Antibody edits against a DUF551 domain protein

The target is the DUF551 domain-containing protein from Blautia hansenii.

Target sequence: MNVLEKILEEIKEATFQEDAPIYMGDMEVDGYVRASRIEEIIRSHMDDGSKSDWIPCSERLPEKPVFGEDSYIVQTNNIITPFSAFWDGEEWTDVSDDKVKGVIAWQPLPKRYKGK

Starting antibody Fv, heavy chain (HC) and light chain (LC), each numbered sequentially from its first residue: VH: QVQLLESGGKLVKPGGSLRLSCAASGFTFSKYYMIWIRQAPGKGLEWISYISSNGKTIIYADSLMGRFTISRDNAKNSLYLQMNSLRTEDTAVYYCARQEVIQIGWRLFRTGLEHWGQGTLVTVSS VL: DIVMTQSPLSLPVTPGEPASISCRSSQSVEDSDGYNYLEWYLQKPGQSPQLLIYLASNRASGVPDRFSGSGSGTDFTLKISRVEAEDAGVYYCMQFYNERGTFGGGTKVEIK

In silico complex, binder last:
């Protein structure tokens, strides 16, 4: 379930509905939720959508691969643009098999689109 | 102009030892994983072993347990295969090959043997 | 070891006709992201093998577009849309999923 679907589901759960008419003053409405509650729900998911899945190396490193090396996107402390690197369970290496120094964060590769 | 040239194949008796060499040129040898493959006369290809660019990672085929040792000397642009306790079934043409690295989007792969040597014949016979 | 089984063992083909070679692995060579670690090689008579296809379906540099690879998991196919005389030789599939490669037994393509 993606972030937008989660937000919609939480708004629906927070929406008050009844079998009898609901009134806000003289106006009849189908249901209601406070605007502050909607904002609260959206903000609680902004970190999910905006985190980009970065994991600091100080927090944890990737698991040791079953075989050889896995690929991740890395951020180093001296290069602004993230790039792909191999992880063997102990070291980060680039496509030329050189050790990548100063890796401060990593993230999994995006999953392949699986359209049906 | 990537070139790989195997040498050292010859006739040896069962139980003997032999060291094969693979001389590399036309590329930066120390940046590539290298692989040995063999082919018995009239038979198919058999993967033997690979060695990482810095020599720290070495994998052998299960069938060759303990008799063969892969190594490299990056200063000499050379790959080696030390074969001990040779048997008649080790008779084959031995090839060296270079492992490629491919990038698709963010994903990296070590796949593809695009460059092979011409092979060197090892004959194990009494 | 992952066992690679090829069929047919021998394939006589009339020039200009299509050819199809099957390769099956004893276990999946597909990773969690859907990439298949399956390669195809051609060994022409008297020559070293040459790479045709990598990652199941990608043609290597200089390989004619009459060659195509397909399949996933355990079942793979190499197709030649119109066989030419220079396509004669032995075709091998190879997996490299667990960094311990294995070749199939080969399919000999003969031009008749």
């Amino acid at each position: 379930m993606n972030v937008l679907e989660k937000i919609l589901e939480e708004i629906k759960e927070a929406t008050f509905q009844e079998d009898a008419p609901i009134y806000m003053g003289d106006m009849e409405v189908d249901g209601y939720v406070r605007a502050s509650r909607i904002e609260e729900i959206i903000r609680s998911h902004m970190d999910d959508g905006s985190k980009s899945d970065w994991i600091p190396c100080s927090e944890r490193l990737p698991e040791k691969p079953v075989f050889g090396e896995d690929s991740y996107i890395v951020q180093t402390n001296n290069i602004i643009t993230p790039f792909s690197a191999f992880w063997d369970g102990e070291e980060w290496t680039d496509v030329s098999d050189d050790k990548v120094k100063g890796v401060i964060a990593w993230q999994p590769l995006p999953k392949r689109y699986k359209g049906k | 102009q990537v070139q790989l040239l195997e040498s050292g194949g010859k006739l040896v008796k069962p139980g003997g030892s032999l060291r094969l060499s693979c001389a590399a040129s036309g590329f930066t040898f120390s940046k590539y994983y290298m692989i040995w493959i063999r082919q018995a006369p009239g038979k198919g290809l058999e993967w033997i072993s690979y060695i990482s660019s810095n020599g720290k990672t070495i994998i052998y085929a299960d069938s060759l347990m303990g008799r063969f040792t892969i190594s490299r000397d990056n200063a000499k642009n050379s790959l080696y295969l030390q074969m001990n306790s040779l048997r008649t079934e080790d008779t084959a043409v031995y090839y060296c090959a270079r492992q490629e690295v491919i990038q698709i989007g963010w994903r990296l792969f070590r796949t593809g043997l695009e460059h092979w040597g011409q092979g060197t014949l090892v004959t194990v016979s009494s | 070891d992952i066992v690679m089984t090829q069929s047919p063992l021998s394939l006589p083909v009339t020039p200009g006709e299509p050819a199809s070679i099957s390769c099956r692995s004893s276990q999946s060579v597909e990773d969690s992201d859907g990439y298949n670690y399956l390669e195809w090689y051609l060994q022409k008579p008297g020559q070293s093998p040459q790479l045709l296809i990598y990652l199941a379906s990608n043609r290597a540099s200089g390989v004619p577009d009459r060659f195509s690879g397909s399949g996933s998991g355990t079942d793979f196919t190499l197709k030649i849309s119109r066989v030419e005389a220079e396509d004669a030789g032995v075709y091998y599939c190879m997996q490299f999923y667990n960094e311990r490669g294995t070749f199939g037994g080969g399919t000999k393509v003969e031009i008749k």

Every verdict on binding here is a prediction computed from a modeled interface; the structures are computed too, and nothing has been measured.

1. We start in CDR-L1, with the edits LC D33Y and LC N36Y. For this variant, predicted binding to the target probably improves, and by a large margin. Before the edits, D33 only grazes target R112, and N36 has no lasting contact. Afterwards Y33 lies against target K111 and shares a backbone-to-backbone H-bond with R112, while Y36 lightly touches R112 and K114. In CDR-H3, HC W106 also reaches target L109, and the HC R107 side chain H-bonds to the backbone of P110. A likely reason is size: two tyrosines offer more surface than D and N. The edits come together, so we can't divide the credit. Both are carried forward.

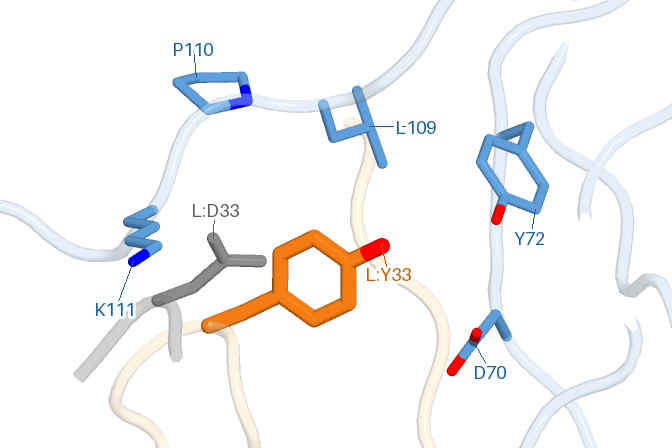
LC D33Y near target D70, Y72, L109, P110 and K111, with the old side chain in gray, the new one in orange and the target's residues in blue. The close-ups each come from a single predicted structure, whose polar contacts are dashed; the text follows the consensus of the predictions, so the two can differ.

2. This variant pairs HC V101I in CDR-H3 with LC G34Q in CDR-L1. Swapping in both is predicted to leave the binder a far weaker binder of the target. In the best design so far, V101 rests on target F86 and V95, and G34 grazes R112 and K114. For the variant, the model doesn't settle on a binding arrangement, so there are no new contacts to read. Isoleucine is only a little larger than valine and just as greasy, so the old contacts don't explain a drop this large. Either edit, or both, could be responsible. The best design stays as it was.

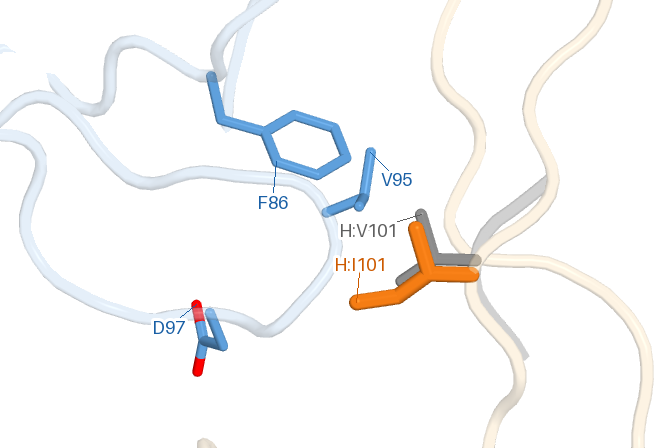
HC V101I near target F86, V95 and D97.

3. Next come HC V101Y, again in CDR-H3, and LC Y33D in CDR-L1. When they are introduced into the best design so far, predicted binding to the target is greatly weakened. V101 starts on target F86 and V95; Y33 starts on K111, with its backbone H-bond to R112. Once more the variant gives no trustworthy arrangement. Tyrosine is much bulkier than valine and may not fit beside F86 and V95, but that is an inference, and Y33D could be just as much to blame. Neither edit is kept.

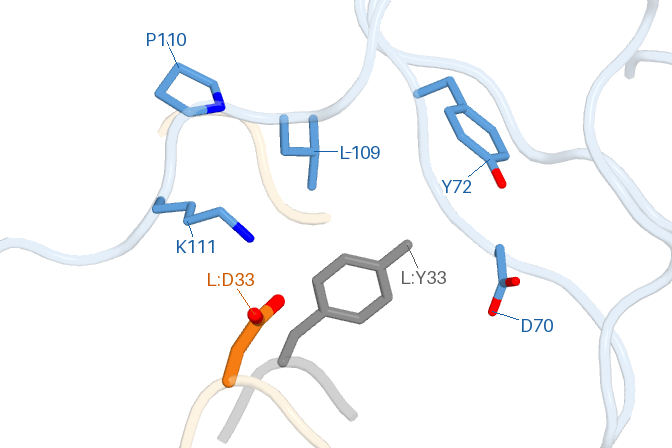
LC Y33D near target D70, Y72, L109, P110 and K111.

4. Here we have a single edit in CDR-H1, HC K31N: likely a poorer binder than the best design so far, by prediction. K31 rests on target S96 and forms a salt bridge with D98. N31 still rests on S96, but the salt bridge is gone, presumably because asparagine carries no charge to offer D98. Contacts also disappear farther away: HC W106 with L109, HC R107 with the P110 backbone, and the salt bridge between LC E30 and target K114. K31 stays for now.

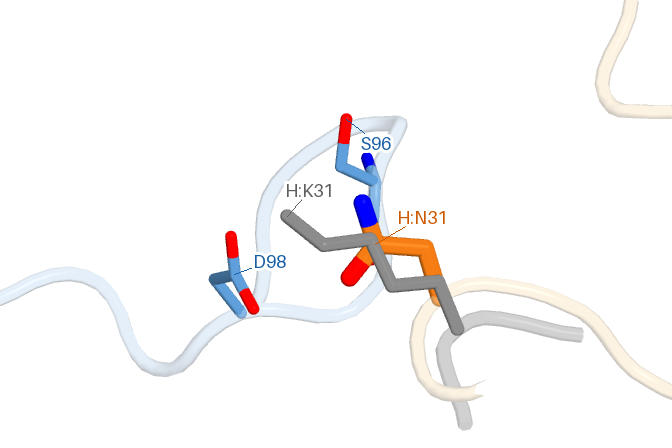
HC K31N near target S96 and D98.

5. Back in CDR-L1, this variant carries LC Y33D and LC Y36S. Once these edits are made, the predicted interaction with the target is severely undermined. Y33 gives up K111 and its backbone H-bond to R112, and Y36 gives up its light touch on R112 and K114. Neither replacement finds a lasting contact. The whole binding arrangement shifts, and the same three distant contacts vanish as in the previous variant, though HC K31 now rests on D98. A fair inference is that D and S are too small to replace the surface of two tyrosines. The pair is dropped.

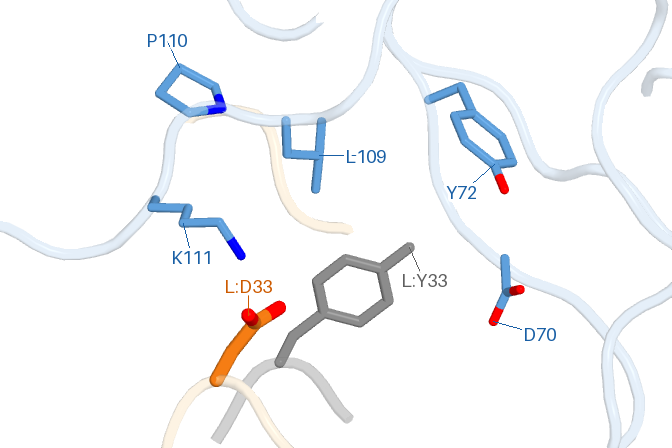
LC Y33D near target D70, Y72, L109, P110 and K111.

6. Now LC S32D in CDR-L1 and LC E99G in CDR-L3. For this variant, binding to the target probably deteriorates, and the predicted loss is large. S32 merely brushes target K111. E99 does more: it rests on G68, and its side chain H-bonds to the G68 backbone. The variant has no dependable arrangement to inspect. Glycine has neither E99's H-bonding group nor any bulk, which may matter here, but S32D is not tested separately. Both edits are set aside.

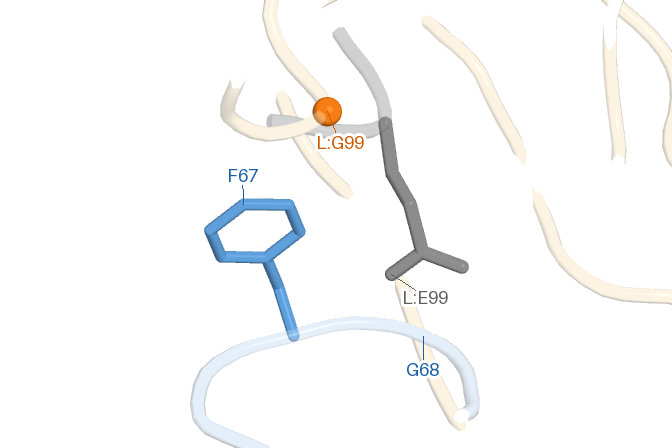
LC E99G near target F67 and G68.

7. One edit in CDR-H2: HC N54K. Swapping it in is predicted to leave the binder a stronger binder of the target, by a plain margin. N54 has no lasting contact with the target, whereas K54 forms a salt bridge with target D98. The inference is simple: a positive side chain suits an acidic neighbor, and asparagine has no charge to use. Because this edit stands alone, the predicted gain belongs to it. K54 is carried forward.

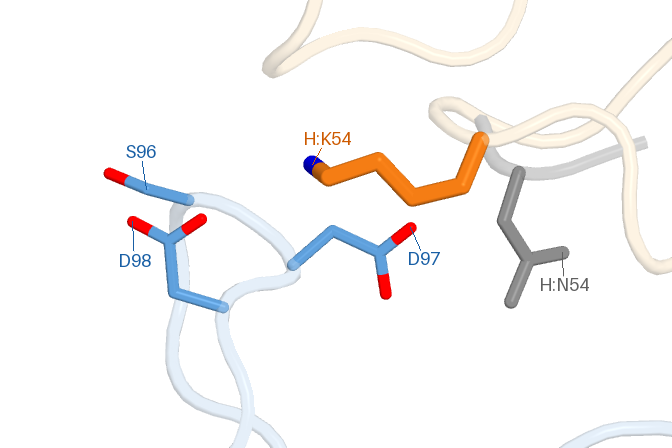
HC N54K near target S96, D97 and D98.

8. HC W106L in CDR-H3 is combined with LC Y33D in CDR-L1. When the two are introduced into the best design so far, predicted binding to the target is weakened by a wide margin. W106 covers target I73, P82, F83 and L109, and its backbone H-bonds to S84. Y33 rests on D70 and K111. The variant's arrangement is too uncertain to read. Leucine is greasy but smaller than tryptophan, so it probably covers less of that patch; Y33D clouds the comparison. The best design is unchanged.

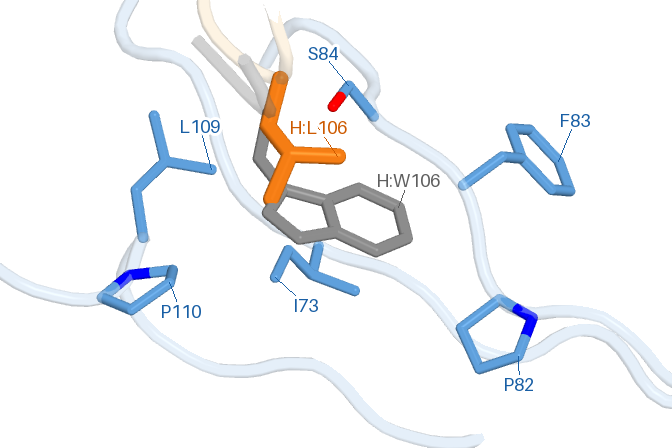
HC W106L near target I73, P82, F83, S84, L109 and P110.

9. This variant has HC Y33N in CDR-H1 and LC Y36R in CDR-L1: likely a much poorer binder than the best design so far, by prediction. HC Y33 grazes target E69 and D97, and LC Y36 grazes R112 and K114. No reliable arrangement emerges for the variant. Arginine would bring positive charge toward two positive target residues, a plausible source of repulsion, but Y33N may contribute too. Both tyrosines stay.

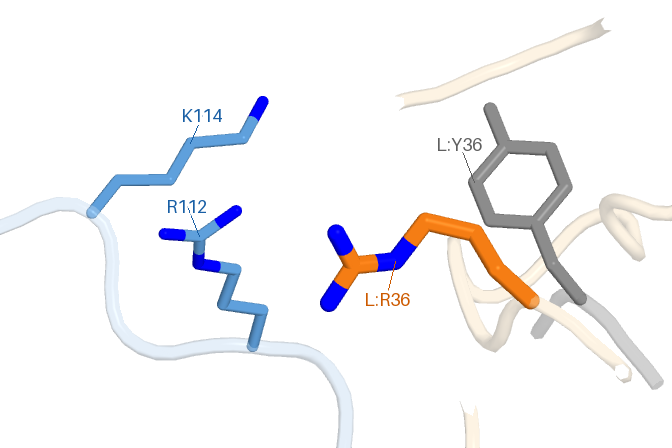
LC Y36R near target R112 and K114.

10. A lone edit in CDR-H2, HC S53E. Once it is made, the predicted interaction with the target is badly undermined. S53 rests on target D97 and H-bonds to it. With E53, the model finds no arrangement we can trust. Glutamate is negative, and so is D97, so repulsion is the likely reason. With no second edit to share the blame, the predicted loss comes from S53E itself. Serine stays.

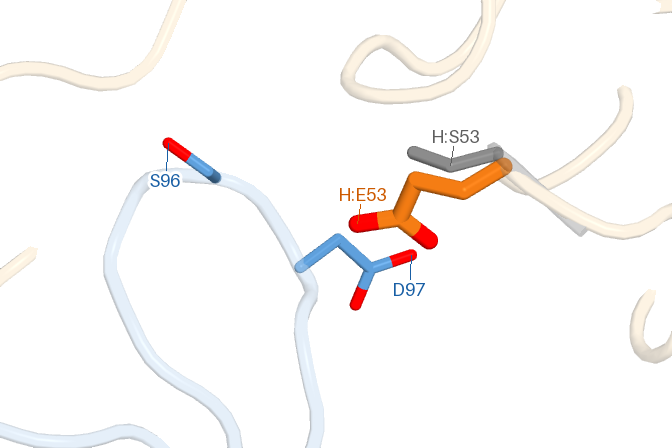
HC S53E near target S96 and D97, with the variant laid onto the earlier design's pose.

11. In CDR-L3, LC E99W. For this variant, predicted binding to the target probably persists about unchanged. E99 rests on target F67 and G68, and its side chain H-bonds to the G68 backbone. W99 loses that H-bond but lies across F67, G68 and E69, while HC Y33 now rests on D97. Perhaps the broad aromatic surface makes up for the lost H-bond. Without a predicted gain, E99 remains.

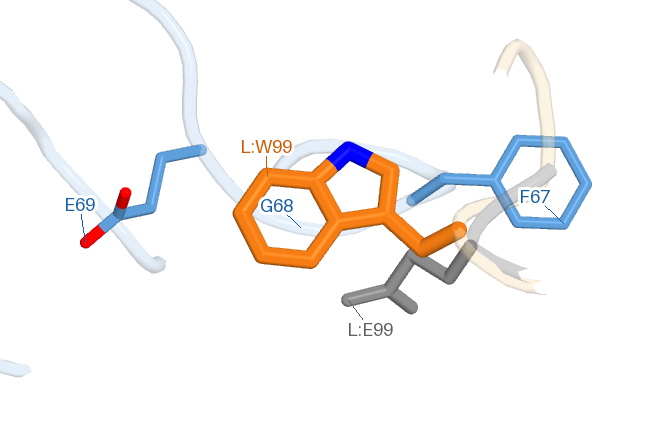
LC E99W near target F67, G68 and E69.

12. HC F109I in CDR-H3 joins LC Y35F in CDR-L1. Swapping in both is predicted to leave the binder a far weaker binder of the target. F109 brushes target F86 and Y35 rests on R112; neither replacement keeps a lasting contact. HC S53 loses its H-bond to D97, HC W106 loses L109, and LC Y97 loses F67. New contacts appear, including H-bonds from HC Y33 to E69 and from HC R107 to S71, evidently without making up the difference. Phenylalanine is still aromatic, so why Y35F should lose R112 isn't clear from the contacts. Neither edit is kept.

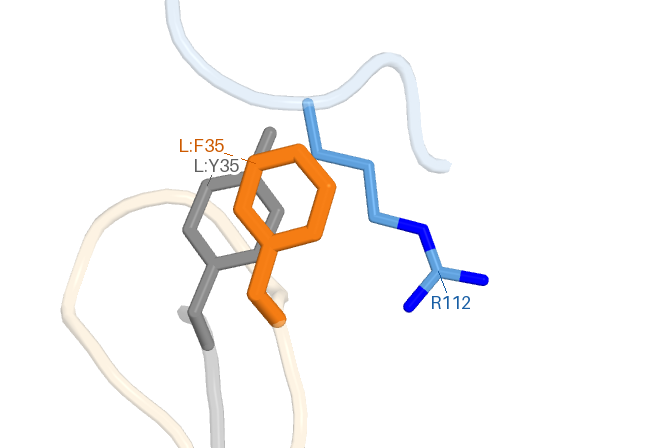
LC Y35F near target R112.

13. Now HC K31N in CDR-H1 comes with LC Y33K in CDR-L1. When they are introduced into the best design so far, predicted binding to the target is improved by a plain margin. K31 rests on S96 and, in this design, no longer pairs with D98. N31 rests on S96 too and adds an H-bond to it. K33 keeps K111 and the backbone H-bond with R112, though it leaves D70. The HC S53 backbone also gains an H-bond to D97. K31N looked worse by itself earlier; perhaps K54 now supplies the positive charge for D98, making K31 easier to spare. The edits aren't separated, so they share the credit. Both are carried forward.

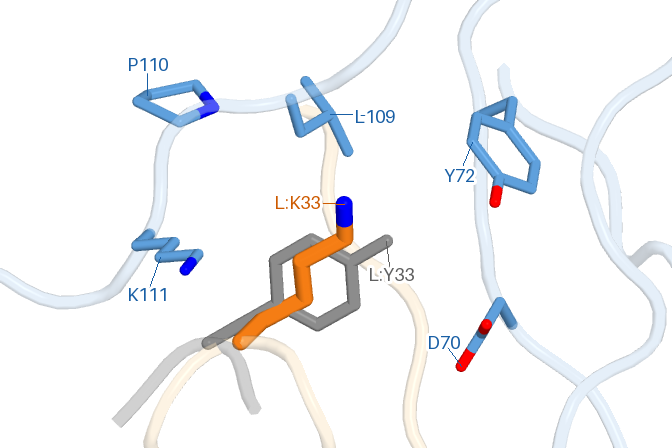
LC Y33K near target D70, Y72, L109, P110 and K111.

14. One edit in CDR-H3, HC R110I: likely a far poorer binder than the best design so far, by prediction. R110 forms salt bridges with target E69 and D97 and rests on F86. I110 keeps F86 but loses both salt bridges, and the HC S53 backbone loses its H-bond to D97. Isoleucine has no charge to answer two acids, the likely reason for the drop. R110 stays.

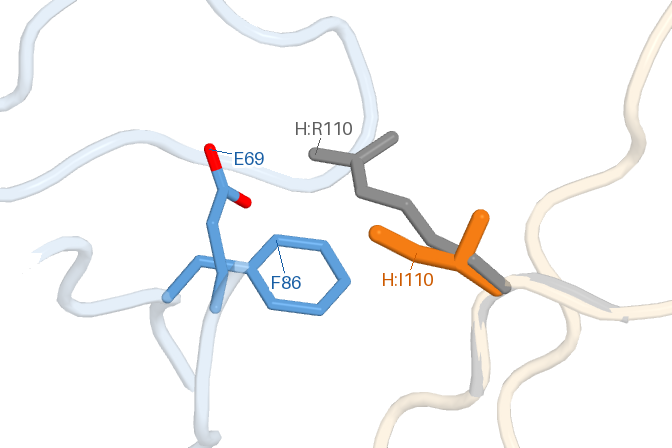
HC R110I near target E69 and F86, with the old binder laid onto the new pose.

15. LC S32D in CDR-L1 is tried with LC E99W in CDR-L3. Once these edits are made, the predicted interaction with the target is preserved, about as in the best design so far. S32 had grazed D70 and K111; D32 places a negative charge close to D70, which is also negative. W99 again trades the H-bond to G68 for contact with F67, G68 and E69. HC R107 gains an H-bond to the L109 backbone, while HC L108 loses S71 and LC K33 loses K111. These gains and losses may roughly cancel. The best design doesn't change.

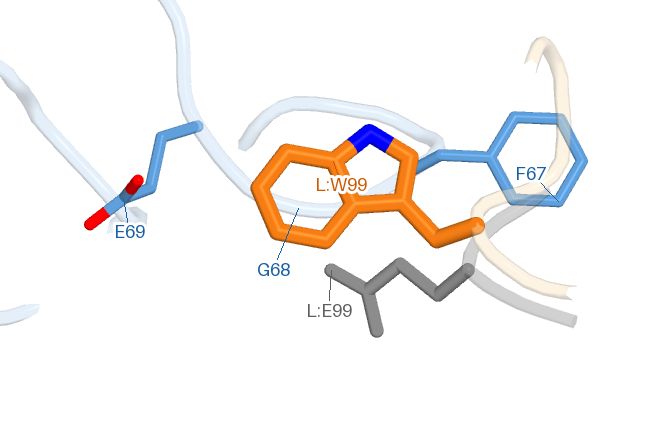
LC E99W near target F67, G68 and E69.

16. HC K54Q in CDR-H2 comes with LC G34Y in CDR-L1. For this variant, predicted binding to the target probably deteriorates. K54 gives up its salt bridge with D98, and Q54 finds no lasting contact. Y34, by contrast, rests on K111, R112 and K114, with a backbone H-bond to R112. Those additions evidently don't compensate. Losing the charge at position 54 is a likely reason, in line with the earlier N54K result, but G34Y isn't tested alone. K54 and G34 remain.

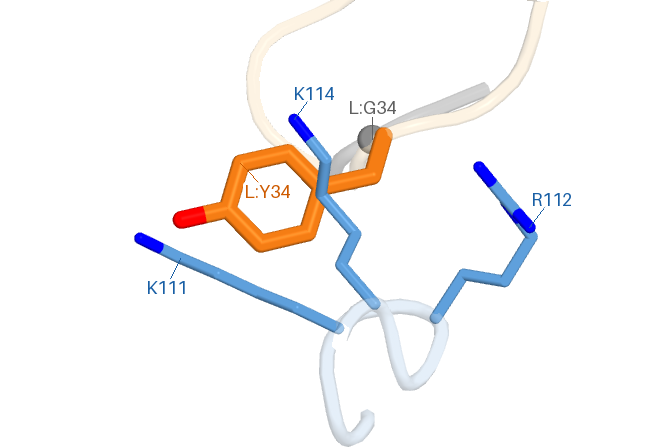
LC G34Y near target K111, R112 and K114.

17. Two neighbors in CDR-L3 change together, LC Y97L and LC N98D. Swapping them in is predicted to leave the binder an about equally good binder of the target. Y97 and N98 both rest on target F67, and so do L97 and D98. LC K33 loses K111 and E99 loses F67, with no clear predicted cost. Leucine is greasy enough to sit against F67, which may be why the change is tolerated. The original pair stays.

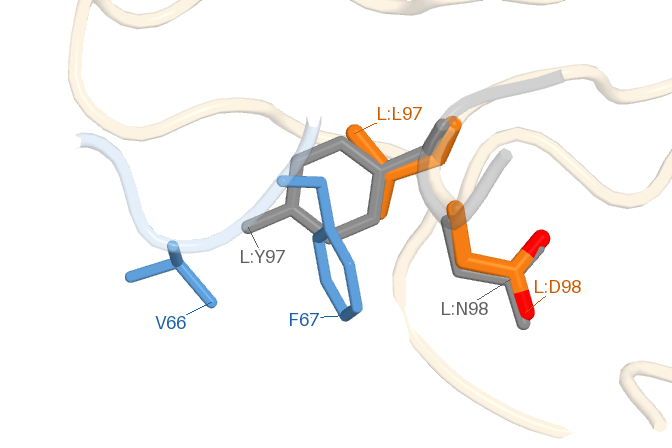
LC Y97L and LC N98D near target V66 and F67.

The overall best is the variant from paragraph 13. Relative to the start it carries HC K31N, HC N54K, LC D33K and LC N36Y, and it is predicted to bind far better.

Final design, HC and LC: VH: QVQLLESGGKLVKPGGSLRLSCAASGFTFSNYYMIWIRQAPGKGLEWISYISSKGKTIIYADSLMGRFTISRDNAKNSLYLQMNSLRTEDTAVYYCARQEVIQIGWRLFRTGLEHWGQGTLVTVSS VL: DIVMTQSPLSLPVTPGEPASISCRSSQSVEDSKGYYYLEWYLQKPGQSPQLLIYLASNRASGVPDRFSGSGSGTDFTLKISRVEAEDAGVYYCMQFYNERGTFGGGTKVEIK

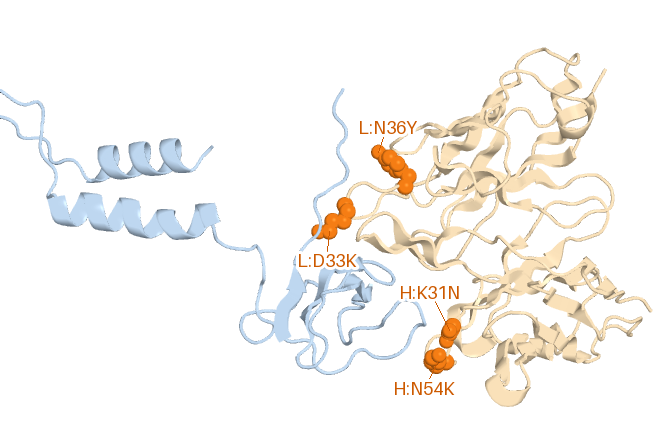
The whole final complex, with the target in pale blue, the binder in pale orange and the side chains that differ from the start as orange spheres.

So what does this target want from a binder? On its acidic side, E69, D97 and D98, the predictions favor positive charge at HC 54 and HC 110, and a small, uncharged serine at HC 53. Avoid an acid at 53. At HC 31, lysine helps when position 54 is uncharged; asparagine is acceptable once K54 is there, at least alongside LC K33.

For the greasy patch around I73, F83, F86 and V95, the predictions favor keeping HC V101 and HC W106. Every replacement there did much worse, though always with a second edit, so the evidence is suggestive. The same caution covers HC F109 and LC Y35.

Near K111, R112 and K114, they favor tyrosine or lysine over aspartate at LC 33, and tyrosine at LC 36 rather than serine or arginine. None of these was isolated. LC 34 remains unresolved.

Around F67 and G68 there is more freedom. LC 99 accepts glutamate or tryptophan, while glycine is doubtful, and LC 97 and 98 tolerate the one pair of changes tried.